Minibinder design against a Bacteroidota VapC toxin

The target is a VapC family toxin from a type II toxin-antitoxin system in Bacteroidota, and the sequence may represent one domain of it.

Target sequence: MSNYLLDTHVALWLLFDVDKIPNSTLQEIKNLDNEIYISAVSFWEISIKYSLNKLDLNKLNVSELPQIFKEQGYKLLPLNVDDTASFWELKSVYHKDPFDRILIWQAIKNNFTLISNDVNMSPYRTEGLQLIW

Starting design, an 87-residue minibinder: SEEEVFREAVERLEELLEDFREGKLTPEEANEELKRIFEEAKEGLSREAARKLYAVARKVLKAMYRDAKRRGLEGVESLFDFHFPLQ

Structure prediction before any mutation:
């Protein structure tokens, strides 16, 4: 049994463009022994891009996405005060989007494996990030 | 009606689970029947109702998977081949 955290792009690809996900990664996501999480941070990022008309959700309102992911069998990971207050402990900065850095921190804190194809996340393994693609 | 389509599909899914527990289908056969029930019902459902039916189907799928593992059946991975992307 493994606990996975999706980056924002992977979460969207699962809904709208599943062919972007390697088959081996998709098999881990589909494995019924595994728990798949989507962070509140990802919904914030999606909501921002949606409000800027930079994201097409195929006629869905962004507010529907949390329920849709729950219906798909995914778990929602809240962003709590401790997650945010402890974020300073993530020392490394690699010219990264703050949404990505908070996701990385949540994965480390919860001992979740992050699913992402972003090569810029690999250096965070030295701070305890588990990462697959 | 959409409500009748939904209710009938739920009943068929519950029947499938019982048939599987009784040993009437292999994991592969059960997965194919589950997909058939879902796809047939989806034709008569709104997008929202289809998502809710998918959630029910996933609960049945997980129950079949747990039963198959307890029974030591071969081919249990075939039960992972069910996904409802929003195309």
């Amino acid at each position: 049994m493994s606990n996975y955290l999706l980056d924002t792009h992977v979460a969207l690809w699962l809904l709208f463009d599943v062919d972007k996900i390697p088959n081996s990664t998709l098999q881990e996501i589909k494995n019924l022994d595994n728990e798949i999480y989507i962070s509140a941070v990802s919904f914030w990022e999606i909501s921002i891009k949606y409000s800027l008309n930079k994201l097409d959700l195929n006629k869905l309102n962004v507010s529907e996405l949390p329920q849709i992911f729950k219906e798909q069998g995914y778990k929602l990971l809240p962003l709590n005060v401790d997650d945010t207050a402890s974020f300073w402990e993530l020392k490394s900065v690699y010219h990264k989007d703050p949404f990505d850095r908070i996701l990385i921190w949540q994965a480390i804190k919860n001992n979740f494996t992050l699913i992402s194809n972003d090569v810029n996340m690999s250096p965070y393994r030295t701070e305890g990030l588990q990462l697959i693609w | 009606s959409e409500e009748e389509v939904f209710r009938e599909a739920v009943e068929r899914l519950e029947e499938l689970l019982e048939d599987f527990r009784e040993g009437k289908l292999t994991p592969e056969e059960a997965n194919e029947e589950l997909k058939r029930i879902f796809e047939e019902a989806k034709e008569g459902l709104s997008r929202e109702a289809a998502r809710k039916l998918y959630a029910v189907a996933r609960k049945v799928l997980k129950a079949m998977y747990r039963d198959a593992k307890r029974r030591g059946l071969e081919g249990v991975e075939s039960l992972f081949d069910f996904h409802f992307p929003l195309q």

The site combines helices and loops, with hydrophobic target residues L15, F16, L32 and I68 among polar ones such as K30, N31, D33, E71 and Q72. The starting binder meets it with helix 3, helix 4 and the C-terminal loop. All structures and changes in binding described here are computed predictions, not measurements. Replacements are always in the binder, and residues of the target are labelled as such.

Trial 1. A55I+F80Y ranks lower than the starting design and is dropped. A55 in helix 3 rests against target E71, while F80 in helix 4 lies over target K30, N31 and L32. Both replacements add bulk and might crowd these contacts, but the variant cannot be placed reliably on the target, and neither change can be singled out.

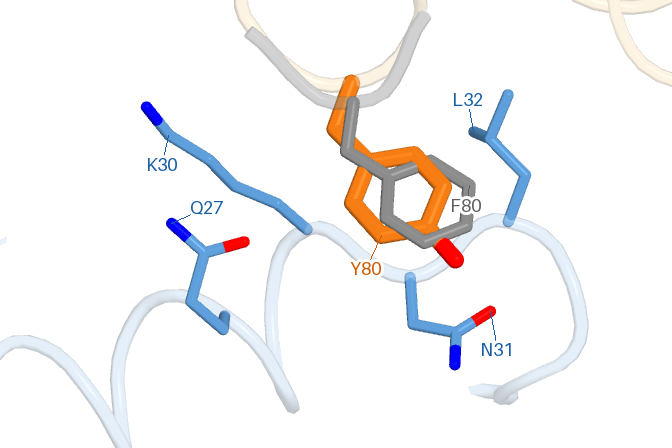
F80Y beside target K30, N31 and L32, with the old side chain in gray, the new one in orange and target residues in blue. In every panel, a dashed line is a polar contact in that particular model; the description keeps to bonds found in a majority of the models.

Trial 2. R58M+F80L+L86N is predicted to be severely damaging. Methionine cannot reproduce the hydrogen bond from R58 in helix 3 to the backbone of target Q72, and leucine removes the ring at position 80. In the terminal loop, polar asparagine replaces a leucine that meets hydrophobic target L15, F16 and I68. Any of these could matter, but no trustworthy complex emerges to tell them apart.

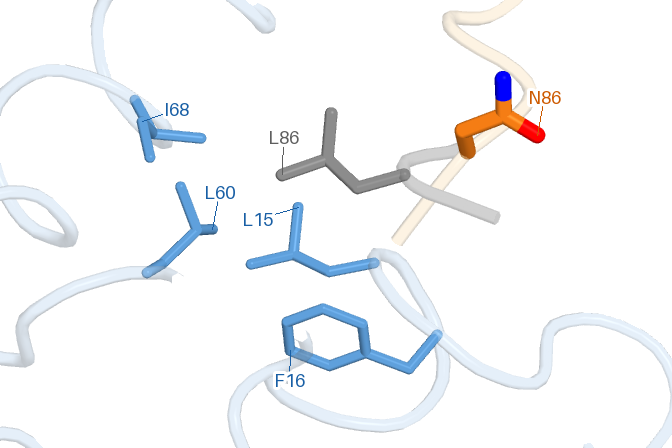
L86N near target L15, F16, L60 and I68, with the variant laid onto the earlier design's pose.

Trial 3. R47T+R51A+L86M ranks far worse, so the starting design stays. In helix 3, R47 only grazes the target, whereas R51 leans on target I68 and forms a salt bridge with target E71. Losing that charge and reach is a plausible cost, as is a more flexible side chain at position 86, although the variant's placement is too uncertain to confirm either.

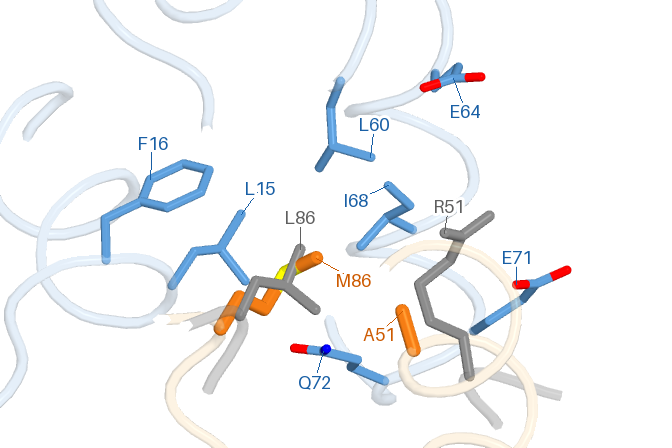
L86M and R51A with target L15, F16, I68 and E71.

Trial 4. R47M is predicted to be tolerated, ranking about level with the starting design, and is not carried forward. Arginine brushes target N58 and L60, while methionine makes no lasting contact. This side chain appears to contribute little from the edge of the site.

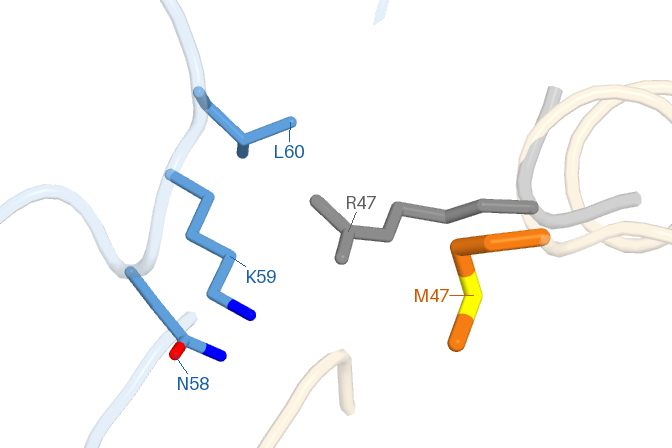
R47M near target N58, K59 and L60.

Trial 5. H83F is predicted to boost binding and gives the best design so far. Histidine in the terminal loop has only glancing contact with target L14, K30, Q72 and Y74, whereas phenylalanine settles against target K30. The larger, nonpolar ring probably makes better use of the hydrocarbon portion of that lysine.

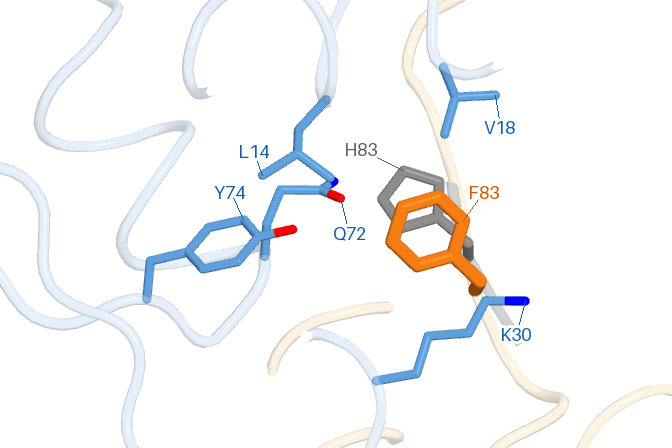
H83F among target L14, V18, K30, Q72 and Y74.

Trial 6. With Y54M+L61F+L79E, the design ranks far below the H83F version. In helix 3, Y54 contacts target Q72 and L61 contacts target L32, which L79 in helix 4 also skims. Extra bulk and a new charge near that hydrophobic residue may be unfavorable, as may the loss of the tyrosine ring. Without a dependable model of the complex, the cause stays open.

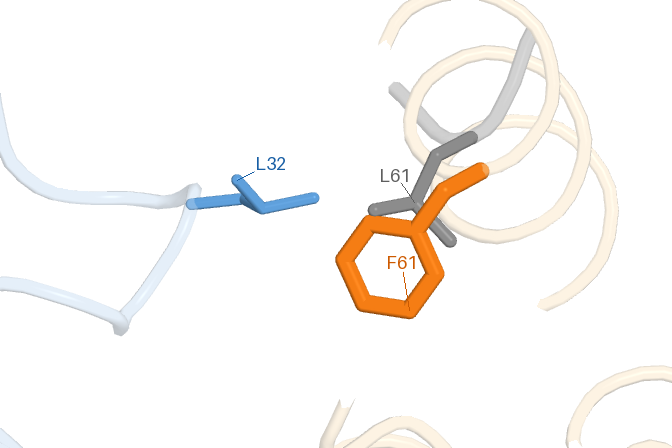
L61F beside target L32.

Trial 7. F80N ranks higher and joins H83F in the best design so far. Phenylalanine covers target K30, N31 and L32; asparagine stays against target N31 and adds a hydrogen bond to the backbone of target L32. A short amide seems to suit this loop because it can pair with a main-chain polar group, which a phenyl ring can only cover.

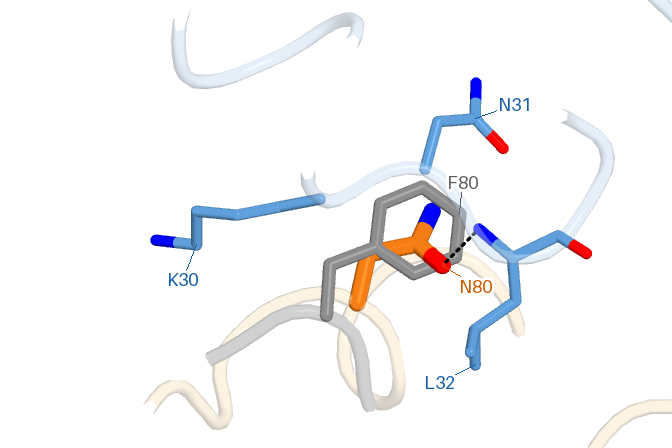
F80N with target K30, N31 and L32.

Trial 8. F83L leaves the ranking essentially unchanged, and phenylalanine is retained. In the current design F83 lies against target L26 and K30, while leucine makes only faint contact with target V18, L26 and Y74. The looser fit carries no evident predicted cost, suggesting that hydrophobic character matters more here than aromaticity.

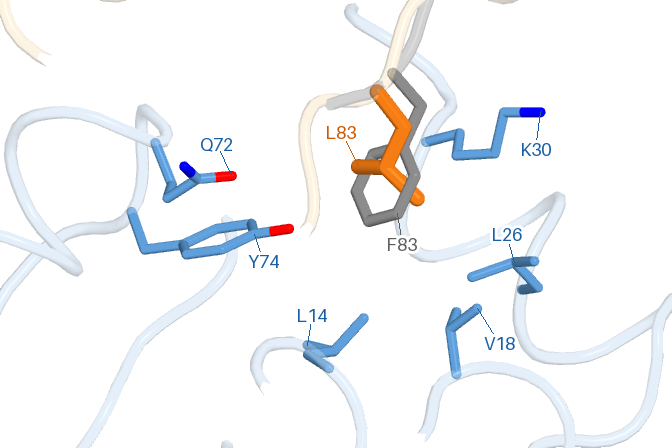
F83L among target V18, L26, K30 and Y74.

Trial 9. The modelled interface deteriorates with Y54W+R58N. Tryptophan still contacts target Q72, and asparagine preserves the hydrogen bond to that residue's backbone, but arginine's packing against target Q72 and G73 disappears. Salt bridges from binder K62 to target E35 and from binder D81 to target K30 also go, while K62 gains a hydrogen bond to the backbone of target G73. The losses may outweigh that gain, though neither replacement is tested alone.

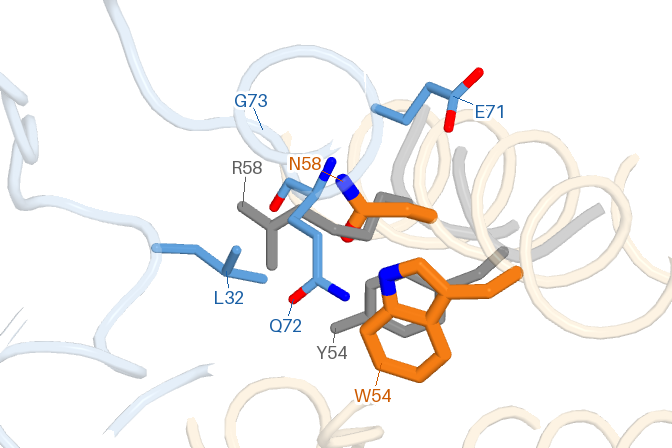
R58N and Y54W near target L32, E71, Q72 and G73.

Trial 10. R51A+Y54F+N80D is predicted to diminish binding sharply. Alanine gives up the salt bridge to target E71 and the contact with target I68, while phenylalanine still meets target Q72. Aspartate pairs with target K30, which binder D81 now holds through packing and a backbone hydrogen bond instead of a salt bridge. The bond from position 80 to the backbone of target L32 is lost, possibly because aspartate lacks asparagine's side-chain donor. Positions 51 and 80 are both plausible contributors.

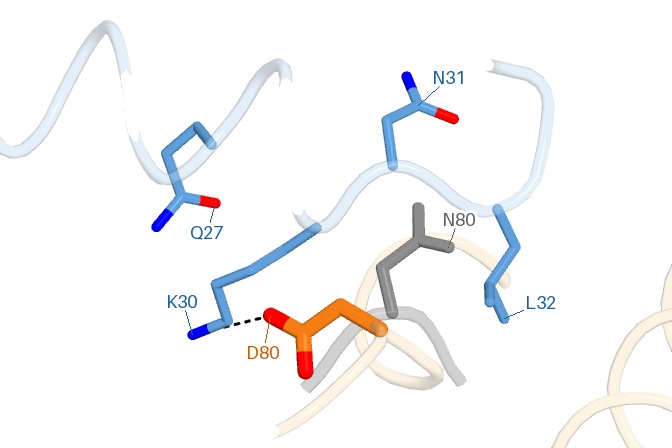
N80D with target Q27, K30, N31 and L32.

Trial 11. Y65H+F84Y+L86F is predicted to be advantageous, and all three replacements are carried forward. L86 at this stage engages only target L15, whereas phenylalanine spreads across target L15, F16, L60 and I68. H65 in helix 3 remains against target L32 and D33 without tyrosine's hydrogen bond, and binder positions 58 and 84 lose their hydrogen bonds to target Q72. Fuller coverage of the hydrophobic patch may more than repay these polar losses, but the gain belongs to the combination.

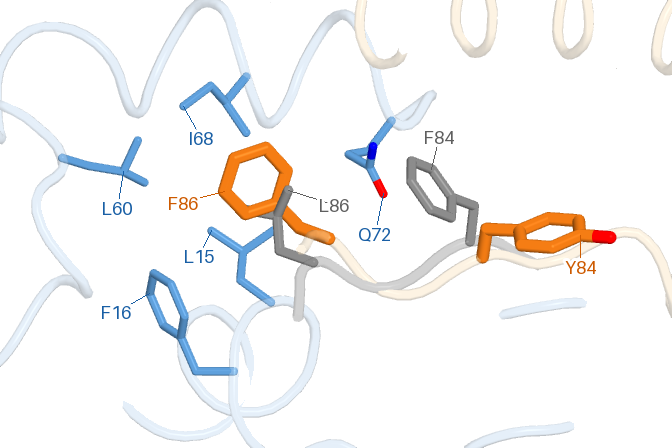
L86F and F84Y with target L15, F16, L60, I68 and Q72.

Trial 12. H65K ranks worse than the best design so far. Lysine keeps the contact with target L32 and adds a hydrogen bond to target N31 and a salt bridge to target D33, while binder N80 loses contact with target K30. These mostly favorable-looking changes do not explain the result. A ring may simply fit this loop better than a flexible chain.

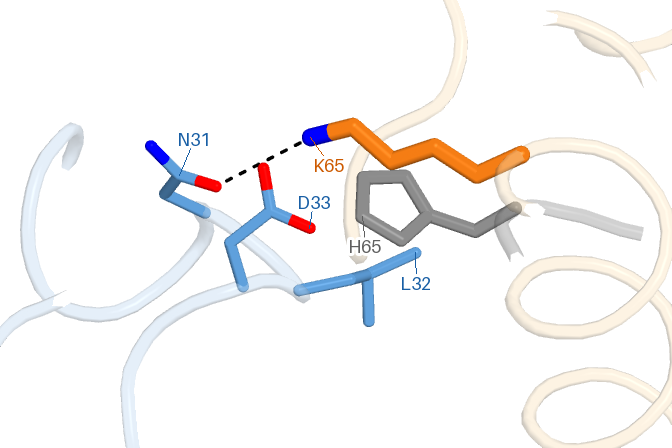
H65K beside target N31, L32 and D33.

Trial 13. E39R+R70A+L79F is predicted to be highly damaging. Positions 39 in helix 2 and 70 in helix 3 make no persistent target contact before or after, and position 79 loses its slight touch on target L32. Yet the binder shifts, and N80 loses both its contact with target N31 and its bond to the backbone of target L32. An indirect effect through the binder's charge or internal packing is possible.

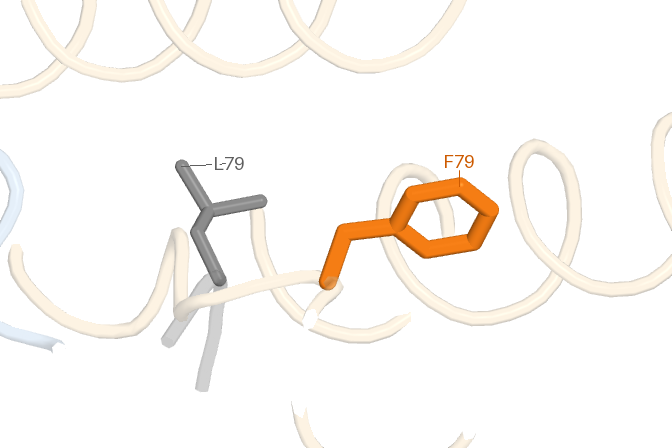
L79F, with the old binder laid onto the new pose and no target residue near enough to be drawn.

Trial 14. L61P ranks far lower. Leucine sits against target L32, which proline hardly reaches. Proline also lacks the backbone NH that a helix uses for hydrogen bonding, so it probably distorts helix 3. Consistent with this, the binder moves, N80 releases target N31 and the backbone of target L32, and F83 leaves target L26.

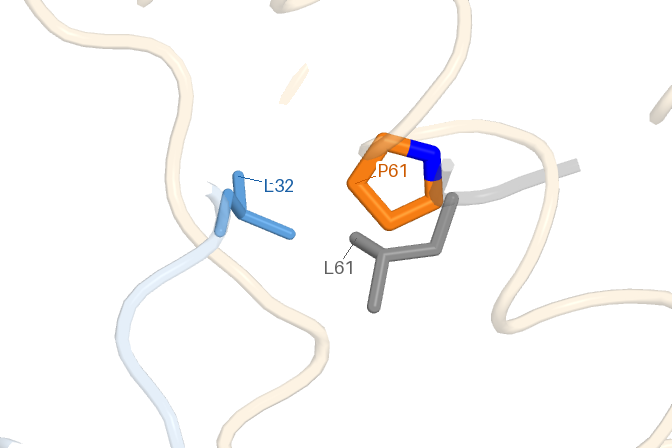
L61P next to target L32.

Trial 15. H65Y+N80H+P85I is predicted to diminish binding. Tyrosine restores the hydrogen bond to target D33, and isoleucine in the terminal loop reaches target F16 as well as proline's partner, target V18. Histidine at position 80, however, retains only target K30, giving up target N31 and the bond to the backbone of target L32. That loss may outweigh the additions, although the trial does not isolate it.

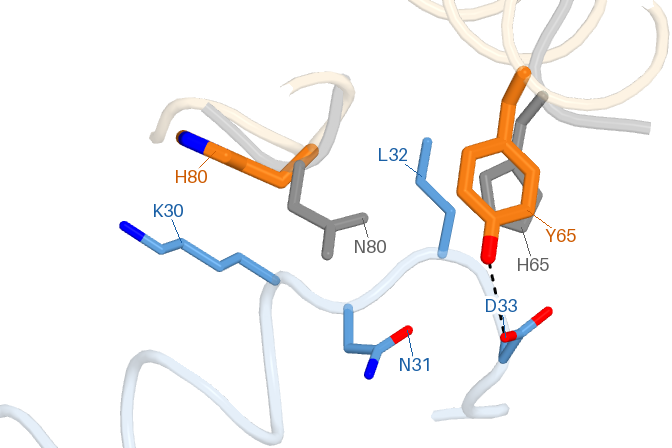
H65Y and N80H with target K30, N31, L32 and D33.

Trial 16. The modelled interface improves with L61V+L79F, and both replacements are kept. The smaller valine maintains contact with target L32, while phenylalanine, like the leucine before it, only skims that residue. Elsewhere, binder K62 now rests on target L32, and the backbone of F86 forms a hydrogen bond to target Q72. A subtle repacking may be responsible, with neither replacement's share known. L79F, also present in trial 13, is evidently acceptable in this combination.

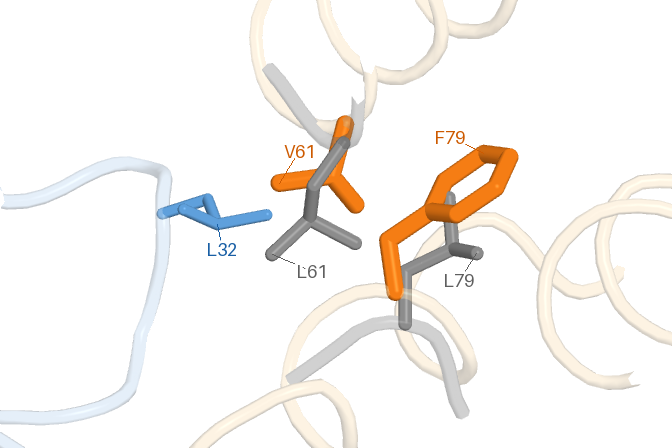
L61V and L79F around target L32.

Trial 17. N80Q ranks far worse and is not kept. Glutamine still lies against target K30 and N31, but it hydrogen-bonds to target N31 instead of the backbone of target L32. Binder K52 loses its salt bridge to target E71, and K62 trades its contacts with target L32 and G73 for a salt bridge to target E35. Since the amide is unchanged, the extra methylene probably spoils the geometry.

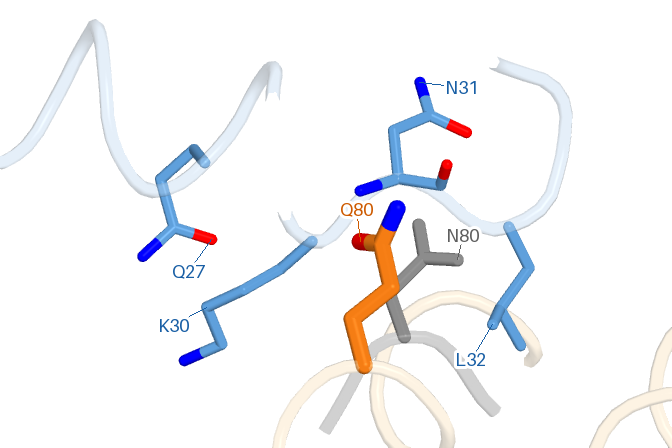
N80Q with target Q27, K30, N31 and L32.

The best design overall comes from trial 16 and carries L61V+Y65H+L79F+F80N+H83F+F84Y+L86F. It ranks far higher than the starting design, and its interface is predicted with confidence.

Final sequence: SEEEVFREAVERLEELLEDFREGKLTPEEANEELKRIFEEAKEGLSREAARKLYAVARKVVKAMHRDAKRRGLEGVESFNDFFYPFQ

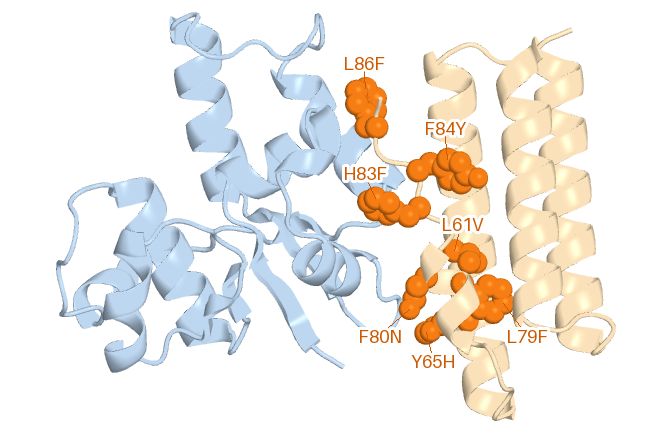
The whole final complex, with the target in pale blue, the binder in pale orange and side chains that differ from the start as orange spheres.

The predictions favor a binder that combines a precise polar contact with hydrophobic coverage. The clearest preference is asparagine at position 80, bonded to the backbone of target L32: it outranks both phenylalanine and glutamine in single replacements. Position 83 favors a hydrophobic side chain near target L26 and K30, with phenylalanine and leucine about equal. Phenylalanine at position 86 covers target L15, F16, L60 and I68, although its support comes from a combined change.

Along helix 3, the favored design places R51 and K52 against target E71 and K69 against target D33, matching positive charges to negative ones. Small A55 and aromatic Y54 sit against target E71 and Q72, respectively, though none of these positions is tested alone. Target L32 is met by aliphatic V61, by K62 and by H65, where histidine ranks above lysine. The predictions argue against proline at position 61 and glutamine at position 80 and, less directly, against removing R51 or putting aspartate or histidine at position 80. Added hydrogen bonds and salt bridges do not reliably improve the ranking, and every variant that loses the bond from N80 to the target backbone ranks lower.